Substitutions in a minibinder against the chemokine SCYA108

The target is the CC chemokine SCYA108 from Epinephelus.

Target sequence: MKTLVTLALLTLICYLRHSSGTAAVDAVTKDGCCPGVLQRKIPKGFVKDIVNIPNNCHPKAMVFTTVCDEKYCIDADWTWAQIRQEEFNTSKSDFNIHKCAKKGQNV

Starting binder sequence: SAEEDEEIRFYIEILREIAAKSSPALAAVIRGQIRTGELLLAGRYEESREAGQRNLDATNANPSFSERLKQLVRALLEAVKLAN

A model of the two together, with the target as the first chain:
């Protein structure tokens, strides 16, 4: 079981982001558009929600919301993202199953 | 499990990106954490513990690093010791 390992790595990422300020969180503009997109795989259990940005936005993106309420602008033209979205729409029970490690673990 | 391993790989890739934007000293600490995680994924548990211990020792030796960073490096080492 590697749950403590995943927790330790996530807690480190949160610490480093607070000190350096990465663009991975809160990338979505007030208009609902993404200024850029990522090709980053997010495990099903961490994905709470997937929505497409408005059609008038470029680049085209899906916003993946994690169980920690972190938002990632994922390339909507990426095959992996399209498959993950279809899985989300058809098999939601495989999603949103992990708890957010940020709570109570940030020390 | 395969899902836990996927999660660890995801976090390692984020850490690589952060290391690329970090000072040389901080990047070395982050890459030490990455190496520890990679060895764990490969099933090389003794090597993983050794890498984690070396990284902790180097991190503790640098007075410019916060106590919180030192605690976080230690936390991964302890998690690796328990994952076996």
């Amino acid at each position: 079981m590697k749950t403590l390992v995943t927790l330790a790595l996530l807690t480190l990422i949160c610490y480093l982001r607070h000190s350096s300020g990465t663009a991975a969180v809160d990338a979505v503009t007030k208009d609902g558009c993404c200024p850029g997109v990522l090709q980053r795989k997010i495990p099903k259990g961490f994905v709470k929600d997937i929505v497409n940005i408005p059609n008038n936005c470029h680049p085209k993106a899906m916003v993946f919301t994690t169980v920690c309420d972190e938002k990632y602008c994922i390339d909507a033209d990426w095959t992996w993202a399209q498959i993950r979205q279809e899985e989300f729409n058809t098999s939601k029970s495989d999603f949103n199953i992990h708890k957010c490690a940020k709570k109570g673990q940030n020390v | 499990s395969a899902e836990e391993d996927e999660e660890i790989r995801f976090y390692i890739e984020i850490l690589r990106e952060i290391a690329a934007k970090s000072s040389p000293a901080l990047a070395a600490v982050i890459r030490g954490q990455i190496r520890t995680g990679e060895l764990l994924l490969a099933g090389r548990y003794e090597e993983s513990r050794e890498a984690g211990q070396r990284n902790l020792d180097a991190t503790n030796a640098n007075p410019s690093f916060s106590e919180r960073l030192k605690q976080l490096v230690r936390a991964l080492l302890e998690a690796v010791k328990l994952a076996n």

All structures and effects on binding are computational predictions about the interface, not measurements.

Q: Does p.Glu4Lys + p.Tyr45Asp disrupt the starting binder's association with the target?

A: No, association is predicted to improve. In the binder's first helix, Glu4 touches target Lys2 and hydrogen-bonds to Thr3, whereas Lys4 only rests against Thr3. Binder position 45, in helix 3, makes no consistent contact before or after. The contacts do not explain the gain, and neither substitution can be credited alone. This variant becomes the working design.

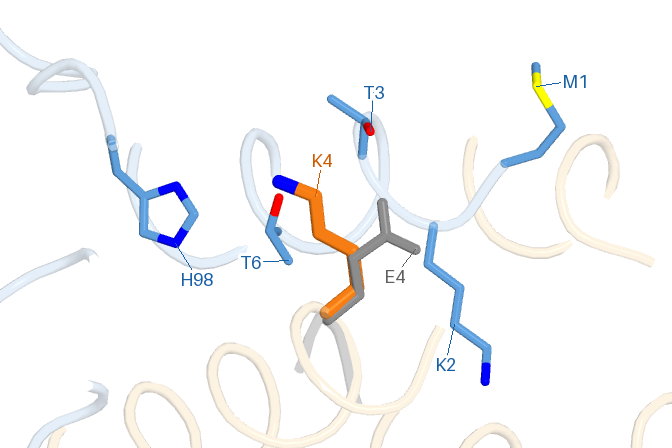
The p.Glu4Lys site, with the old side chain gray, the new one orange, and target residues including Lys2 and Thr3 blue. Throughout, dashed lines are the polar contacts of just the one model drawn; the text follows the consensus of the predictions, so the two can differ.

Q: How does the p.Tyr11Gln variant stack up against the working design on binding?

A: Ahead of it in the prediction. In helix 1, Tyr11 lies against target Thr6, Leu9, Leu10 and Ile13. Gln11 trades Leu10 for Phe46 and adds a hydrogen bond to the Thr6 backbone. A slim amide that can pair with the backbone may suit this spot better than a bulky ring. Gln11 is kept.

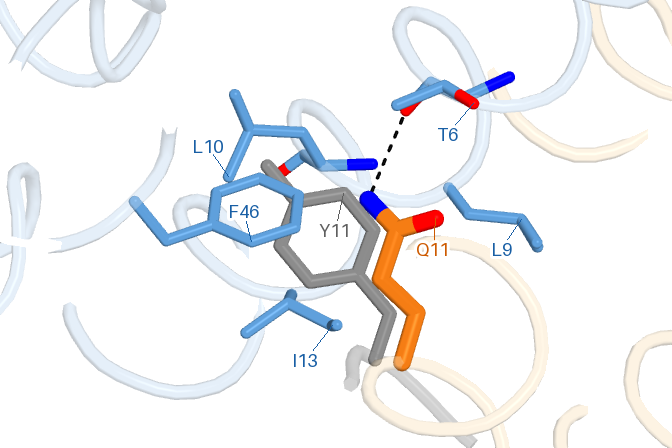
The p.Tyr11Gln site with target Thr6, Leu9, Leu10, Ile13 and Phe46.

Q: Predict the consequence of p.Arg68Lys for target engagement.

A: Probably no change in engagement. Either side chain in helix 4 leans on target Tyr15, so exchanging one long, positive residue for another seems to matter little. Arg68 stays.

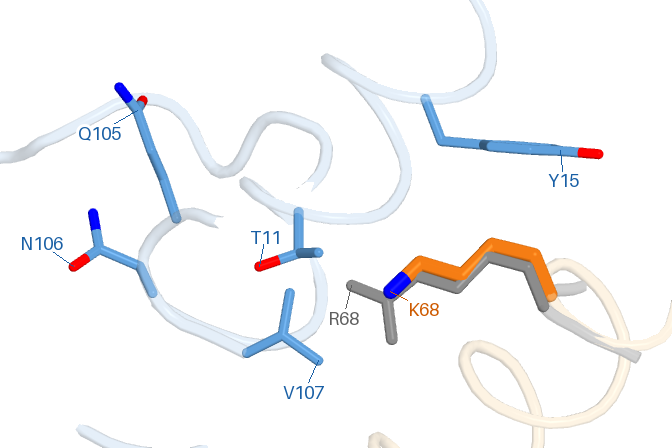
The p.Arg68Lys site with target Thr11, Tyr15 and Val107.

Q: Does p.Leu40Ala + p.Ala79Leu disrupt association with the target?

A: No, modelled association is promoted. In helix 2, shortening Leu40 gives up target Lys2 but retains Val5. In helix 4, Ala79 touches target Leu4 and Val5, while the longer Leu79 reaches Leu4, Leu7 and Ala8. Binder Asp45 also meets target Met1, although binder Ser66 loses its hydrogen bond to target Tyr15. Redistributing nonpolar bulk may fit the target's first helix better, but the separate contributions are unknown. Both substitutions are carried forward.

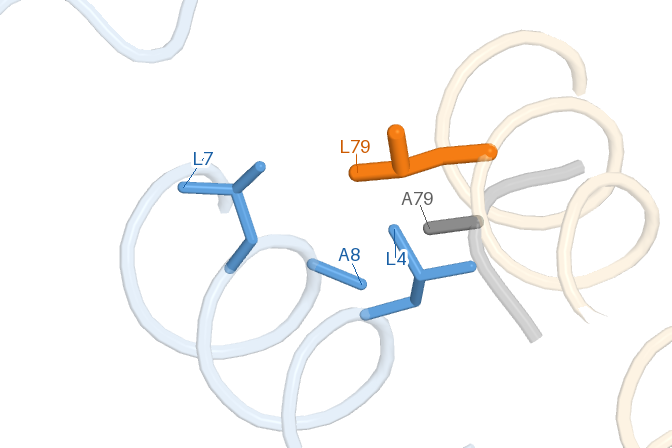
The p.Ala79Leu site with target Leu4, Leu7 and Ala8, the old binder laid onto the new pose.

Q: How does p.Glu7His compare with the working design on binding?

A: Far behind it, as computed. Glu7 in helix 1 sits among target Thr6, Pro43, Phe46 and His98, and hydrogen-bonds to His98. The histidine variant cannot be placed reliably on the target, so its contacts are unknown. A ring may be a poor replacement for the flexible carboxylate as a partner for His98. Glu7 stays.

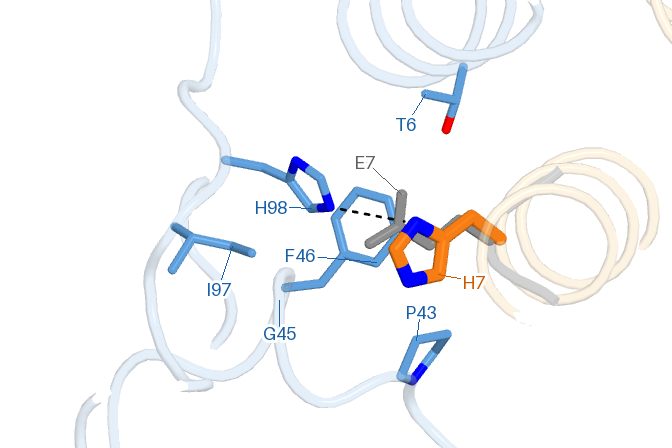
The p.Glu7His site with target Thr6, Pro43, Phe46 and His98.

Q: What does p.Lys4Glu mean for target engagement?

A: Engagement is predicted to stay about the same. Lys4 touches target Thr3, while the restored glutamate hydrogen-bonds to it and contacts target Lys2, to no evident benefit. This hints that Asp45 contributed to the earlier gain, though the binder has since changed elsewhere. Lys4 remains.

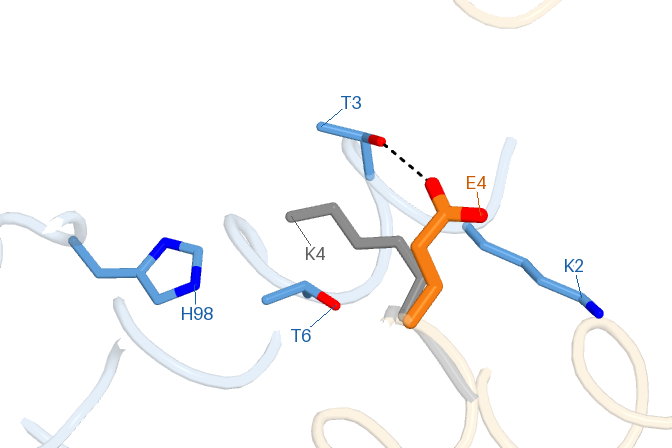
The p.Lys4Glu site with target Lys2, Thr3, Thr6 and His98.

Q: Does p.Asp5Glu disrupt the binder's association with the target?

A: Yes, association is expected to weaken. Asp5 in helix 1 forms a salt bridge with target Lys2, which Glu5 only grazes. The charge is unchanged, so the extra methylene probably puts the carboxylate out of position. The binder's contact between its Asp45 and target Met1 also disappears. Asp5 is retained.

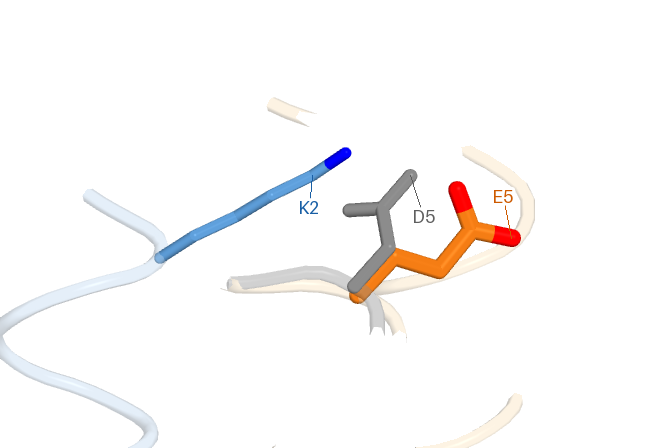
The p.Asp5Glu site with target Lys2.

Q: How does p.Ile14Leu + p.Glu17Lys stack up against the working design?

A: Far behind it in predicted binding. In helix 1, Ile14 contacts target Ile13, Arg40 and Tyr72, but Leu14 keeps only Ile13. A turn further on, Glu17 forms a salt bridge with target Arg40, whereas Lys17 brings a positive charge close to it. Repulsion and lost packing are both plausible causes, and this variant cannot separate them. Neither substitution is kept.

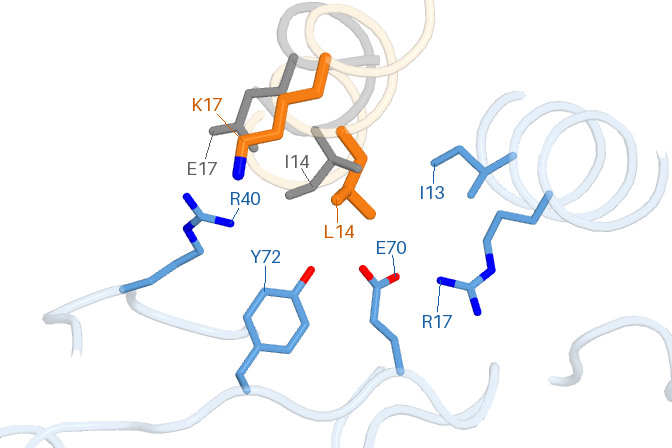
The p.Ile14Leu + p.Glu17Lys sites with target Ile13, Arg40 and Tyr72.

Q: Predict the consequence of p.Gln11Tyr for target engagement.

A: Much weaker engagement is predicted. Tyrosine regains target Leu10 but gives up Phe46 and the hydrogen bond to the Thr6 backbone. Binder Glu7 also loses touch with target Phe46, suggesting that the ring unsettles its neighbours. Gln11 stays.

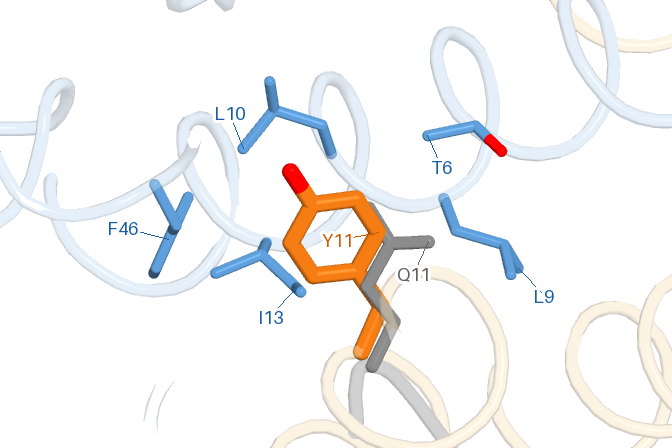
The p.Gln11Tyr site with target Thr6, Leu9, Leu10, Ile13 and Phe46.

Q: Does p.Arg68Glu + p.Val80Leu disrupt association?

A: No, computed association is essentially unaffected. In helix 4, Arg68 now only brushes target Tyr15, and Glu68 settles against it. Val80 touches target Met1, Leu4 and Val5, while Leu80 drops Leu4. Both positions appear tolerant, although opposing effects could cancel. The working design is unchanged.

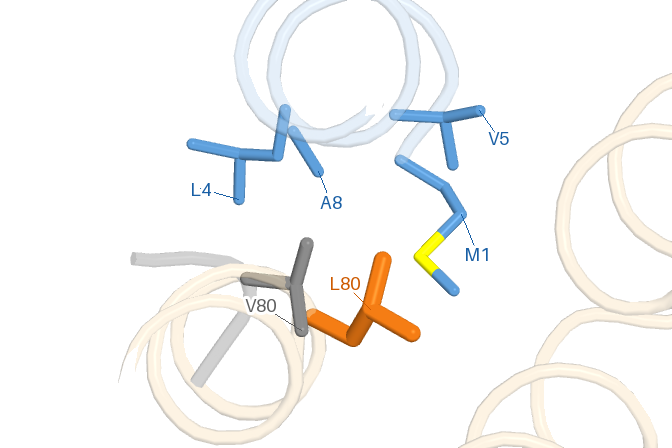
The p.Val80Leu site with target Met1, Leu4, Val5 and Ala8.

Q: Where does p.Phe10Leu stand against the working design on binding?

A: Far behind it in the prediction. Phe10 in helix 1 nestles against target Arg40, Ile42, Pro43 and Phe46. Leu10 holds no lasting contact, and the binder shifts, with its Glu6 and Glu7 leaving target Pro43. The broad aromatic ring seems to anchor this region in a way that a smaller nonpolar side chain cannot. Phe10 stays.

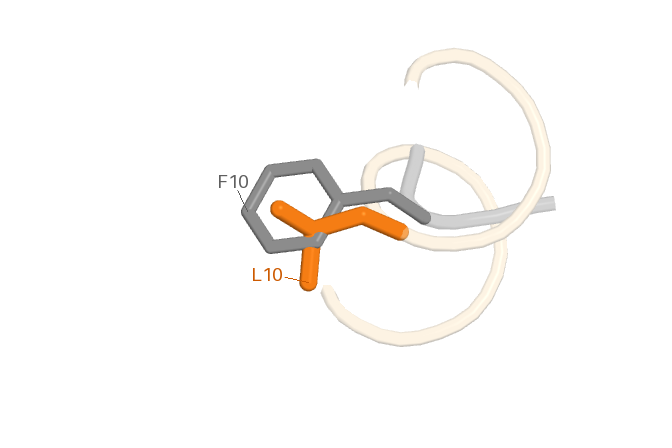
The p.Phe10Leu site, with the old binder laid onto the new pose and no target residue near enough to draw.

Q: What is the consequence of p.Ile8Trp for target engagement?

A: Weaker engagement is expected. Ile8 in helix 1 touches target Lys2 and Val5, whereas Trp8 touches Val5 and Leu9. Binder Ala40, Asp45 and Leu76 lose their respective contacts with target Val5, Met1 and Thr11. The large indole may disturb how the target helix sits on the binder. Ile8 is retained.

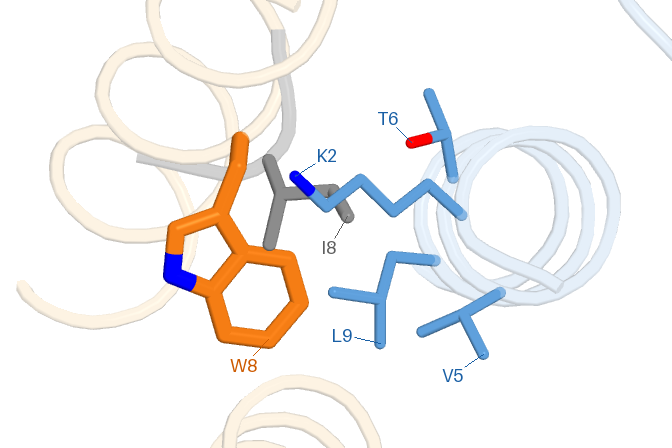
The p.Ile8Trp site with target Lys2, Val5, Thr6 and Leu9.

Q: Does p.Gln11Lys disrupt the binder's association with the target?

A: Yes, severe disruption is predicted. No trustworthy arrangement of the complex emerges, so the new contacts cannot be read. Gln11 bonds to the backbone of target Thr6 amid nonpolar Leu9, Ile13 and Phe46, where burying a charged lysine would probably be costly. Gln11 stays.

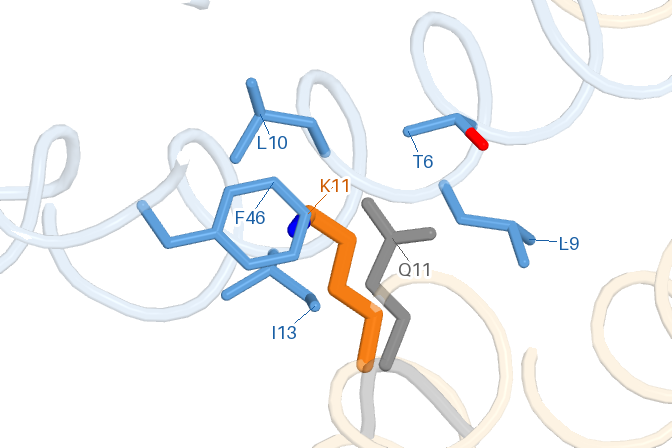
The p.Gln11Lys variant laid onto the earlier design's pose, with target Thr6, Leu9, Ile13 and Phe46.

Q: How does p.Lys4Glu + p.Glu7Ile stack up against the working design?

A: Far behind it in modelled binding. Glu4 regains target Lys2 and hydrogen bonding to Thr3. Ile7 still touches target Thr6, Pro43 and His98, but loses Phe46 and cannot hydrogen-bond to His98. A salt bridge from binder Glu13 to target Arg40 also goes. Because p.Lys4Glu alone is about neutral, p.Glu7Ile is the likely cause, which agrees with the histidine result in pointing to a need for the carboxylate. Neither substitution is kept.

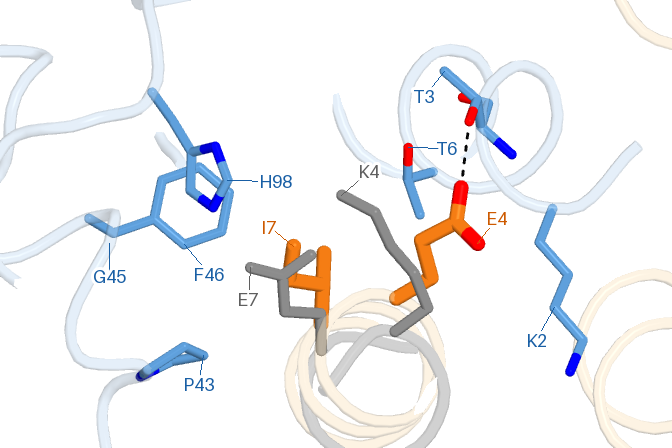
The p.Lys4Glu + p.Glu7Ile sites with target Lys2, Thr3, Pro43, Phe46 and His98.

Q: Predict the consequence of p.Gln53Lys for target engagement.

A: Stronger engagement is predicted. Neither side chain at this helix 3 position makes consistent contact with the target. Elsewhere, binder Leu72 gains target Leu12, while binder Leu79 and Val80 both lose target Leu4, and Val80 also loses Val5. These shifts offer no clear explanation. Lys53 joins the working design.

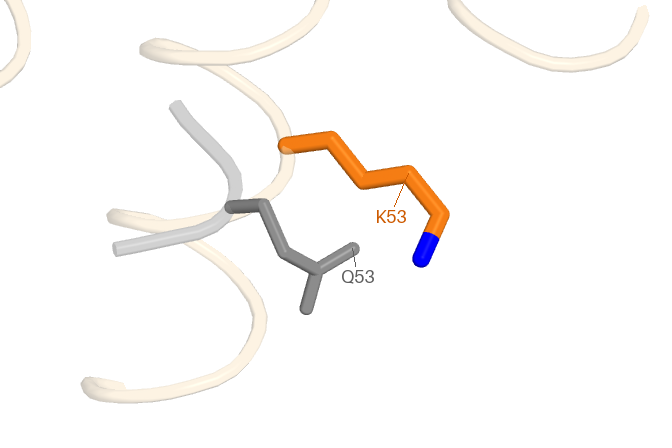
The p.Gln53Lys site, with no target residue near enough to draw.

Q: With Lys53 in the binder, does p.Gln11Tyr disrupt association?

A: Yes, predicted association is much weaker. This time tyrosine keeps target Phe46 along with Thr6, Leu9 and Ile13, and adds Leu10, yet it still lacks the hydrogen bond to the Thr6 backbone. Loss of that bond, or the ring's bulk, therefore explains the tyrosine results better than loss of Phe46 does. Gln11 stays.

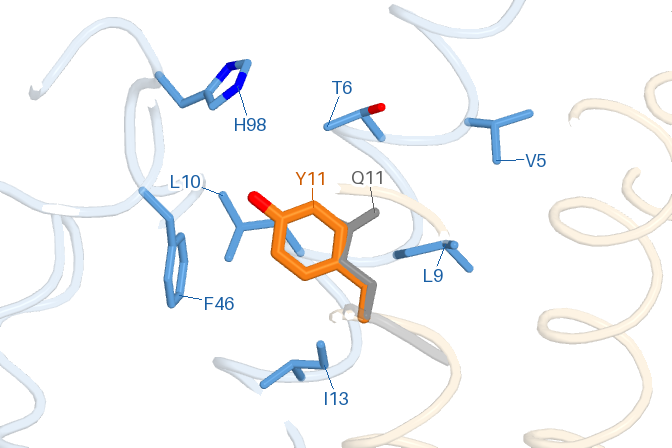
The p.Gln11Tyr site with target Thr6, Leu9, Leu10, Ile13 and Phe46.

The best design overall carries p.Glu4Lys + p.Tyr11Gln + p.Leu40Ala + p.Tyr45Asp + p.Gln53Lys + p.Ala79Leu, and its predicted binding is far better than that of the starting binder.

Final binder sequence: SAEKDEEIRFQIEILREIAAKSSPALAAVIRGQIRTGELALAGRDEESREAGKRNLDATNANPSFSERLKQLVRALLELVKLAN

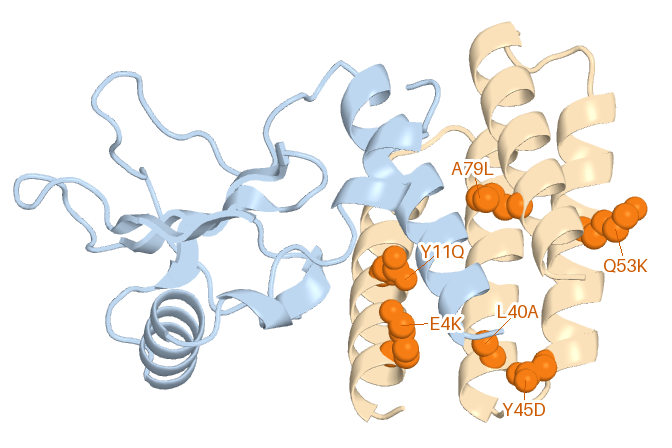
The whole final complex, with the target pale blue, the binder pale orange and the side chains that differ from the start as orange spheres.

The predictions favor an interface carried by the binder's first helix. They call for a short acid, Asp5, beside target Lys2, and for Glu7 as a hydrogen-bond partner of target His98. They also favor aromatic Phe10 against target Ile42, Pro43 and Phe46, and the neutral amide of Gln11 at the backbone of target Thr6. Branched Ile14 and acidic Glu17, tested only together, are favored next to target Arg40.

Nonpolar residues in binder helices 2 and 4 line the target's first helix, where small Ala40 with larger Leu79 is the preferred pairing. Binder positions 4, 68 and 80 appear to tolerate the alternatives tried. Lys53, and possibly Asp45, improve the binder's predictions for unclear reasons.

The predictions argue against lengthening binder residue 5, placing histidine or isoleucine at 7, enlarging 8 to tryptophan, shrinking 10 to leucine, or placing tyrosine or lysine at 11. A positive charge facing target Arg40 is probably also best avoided.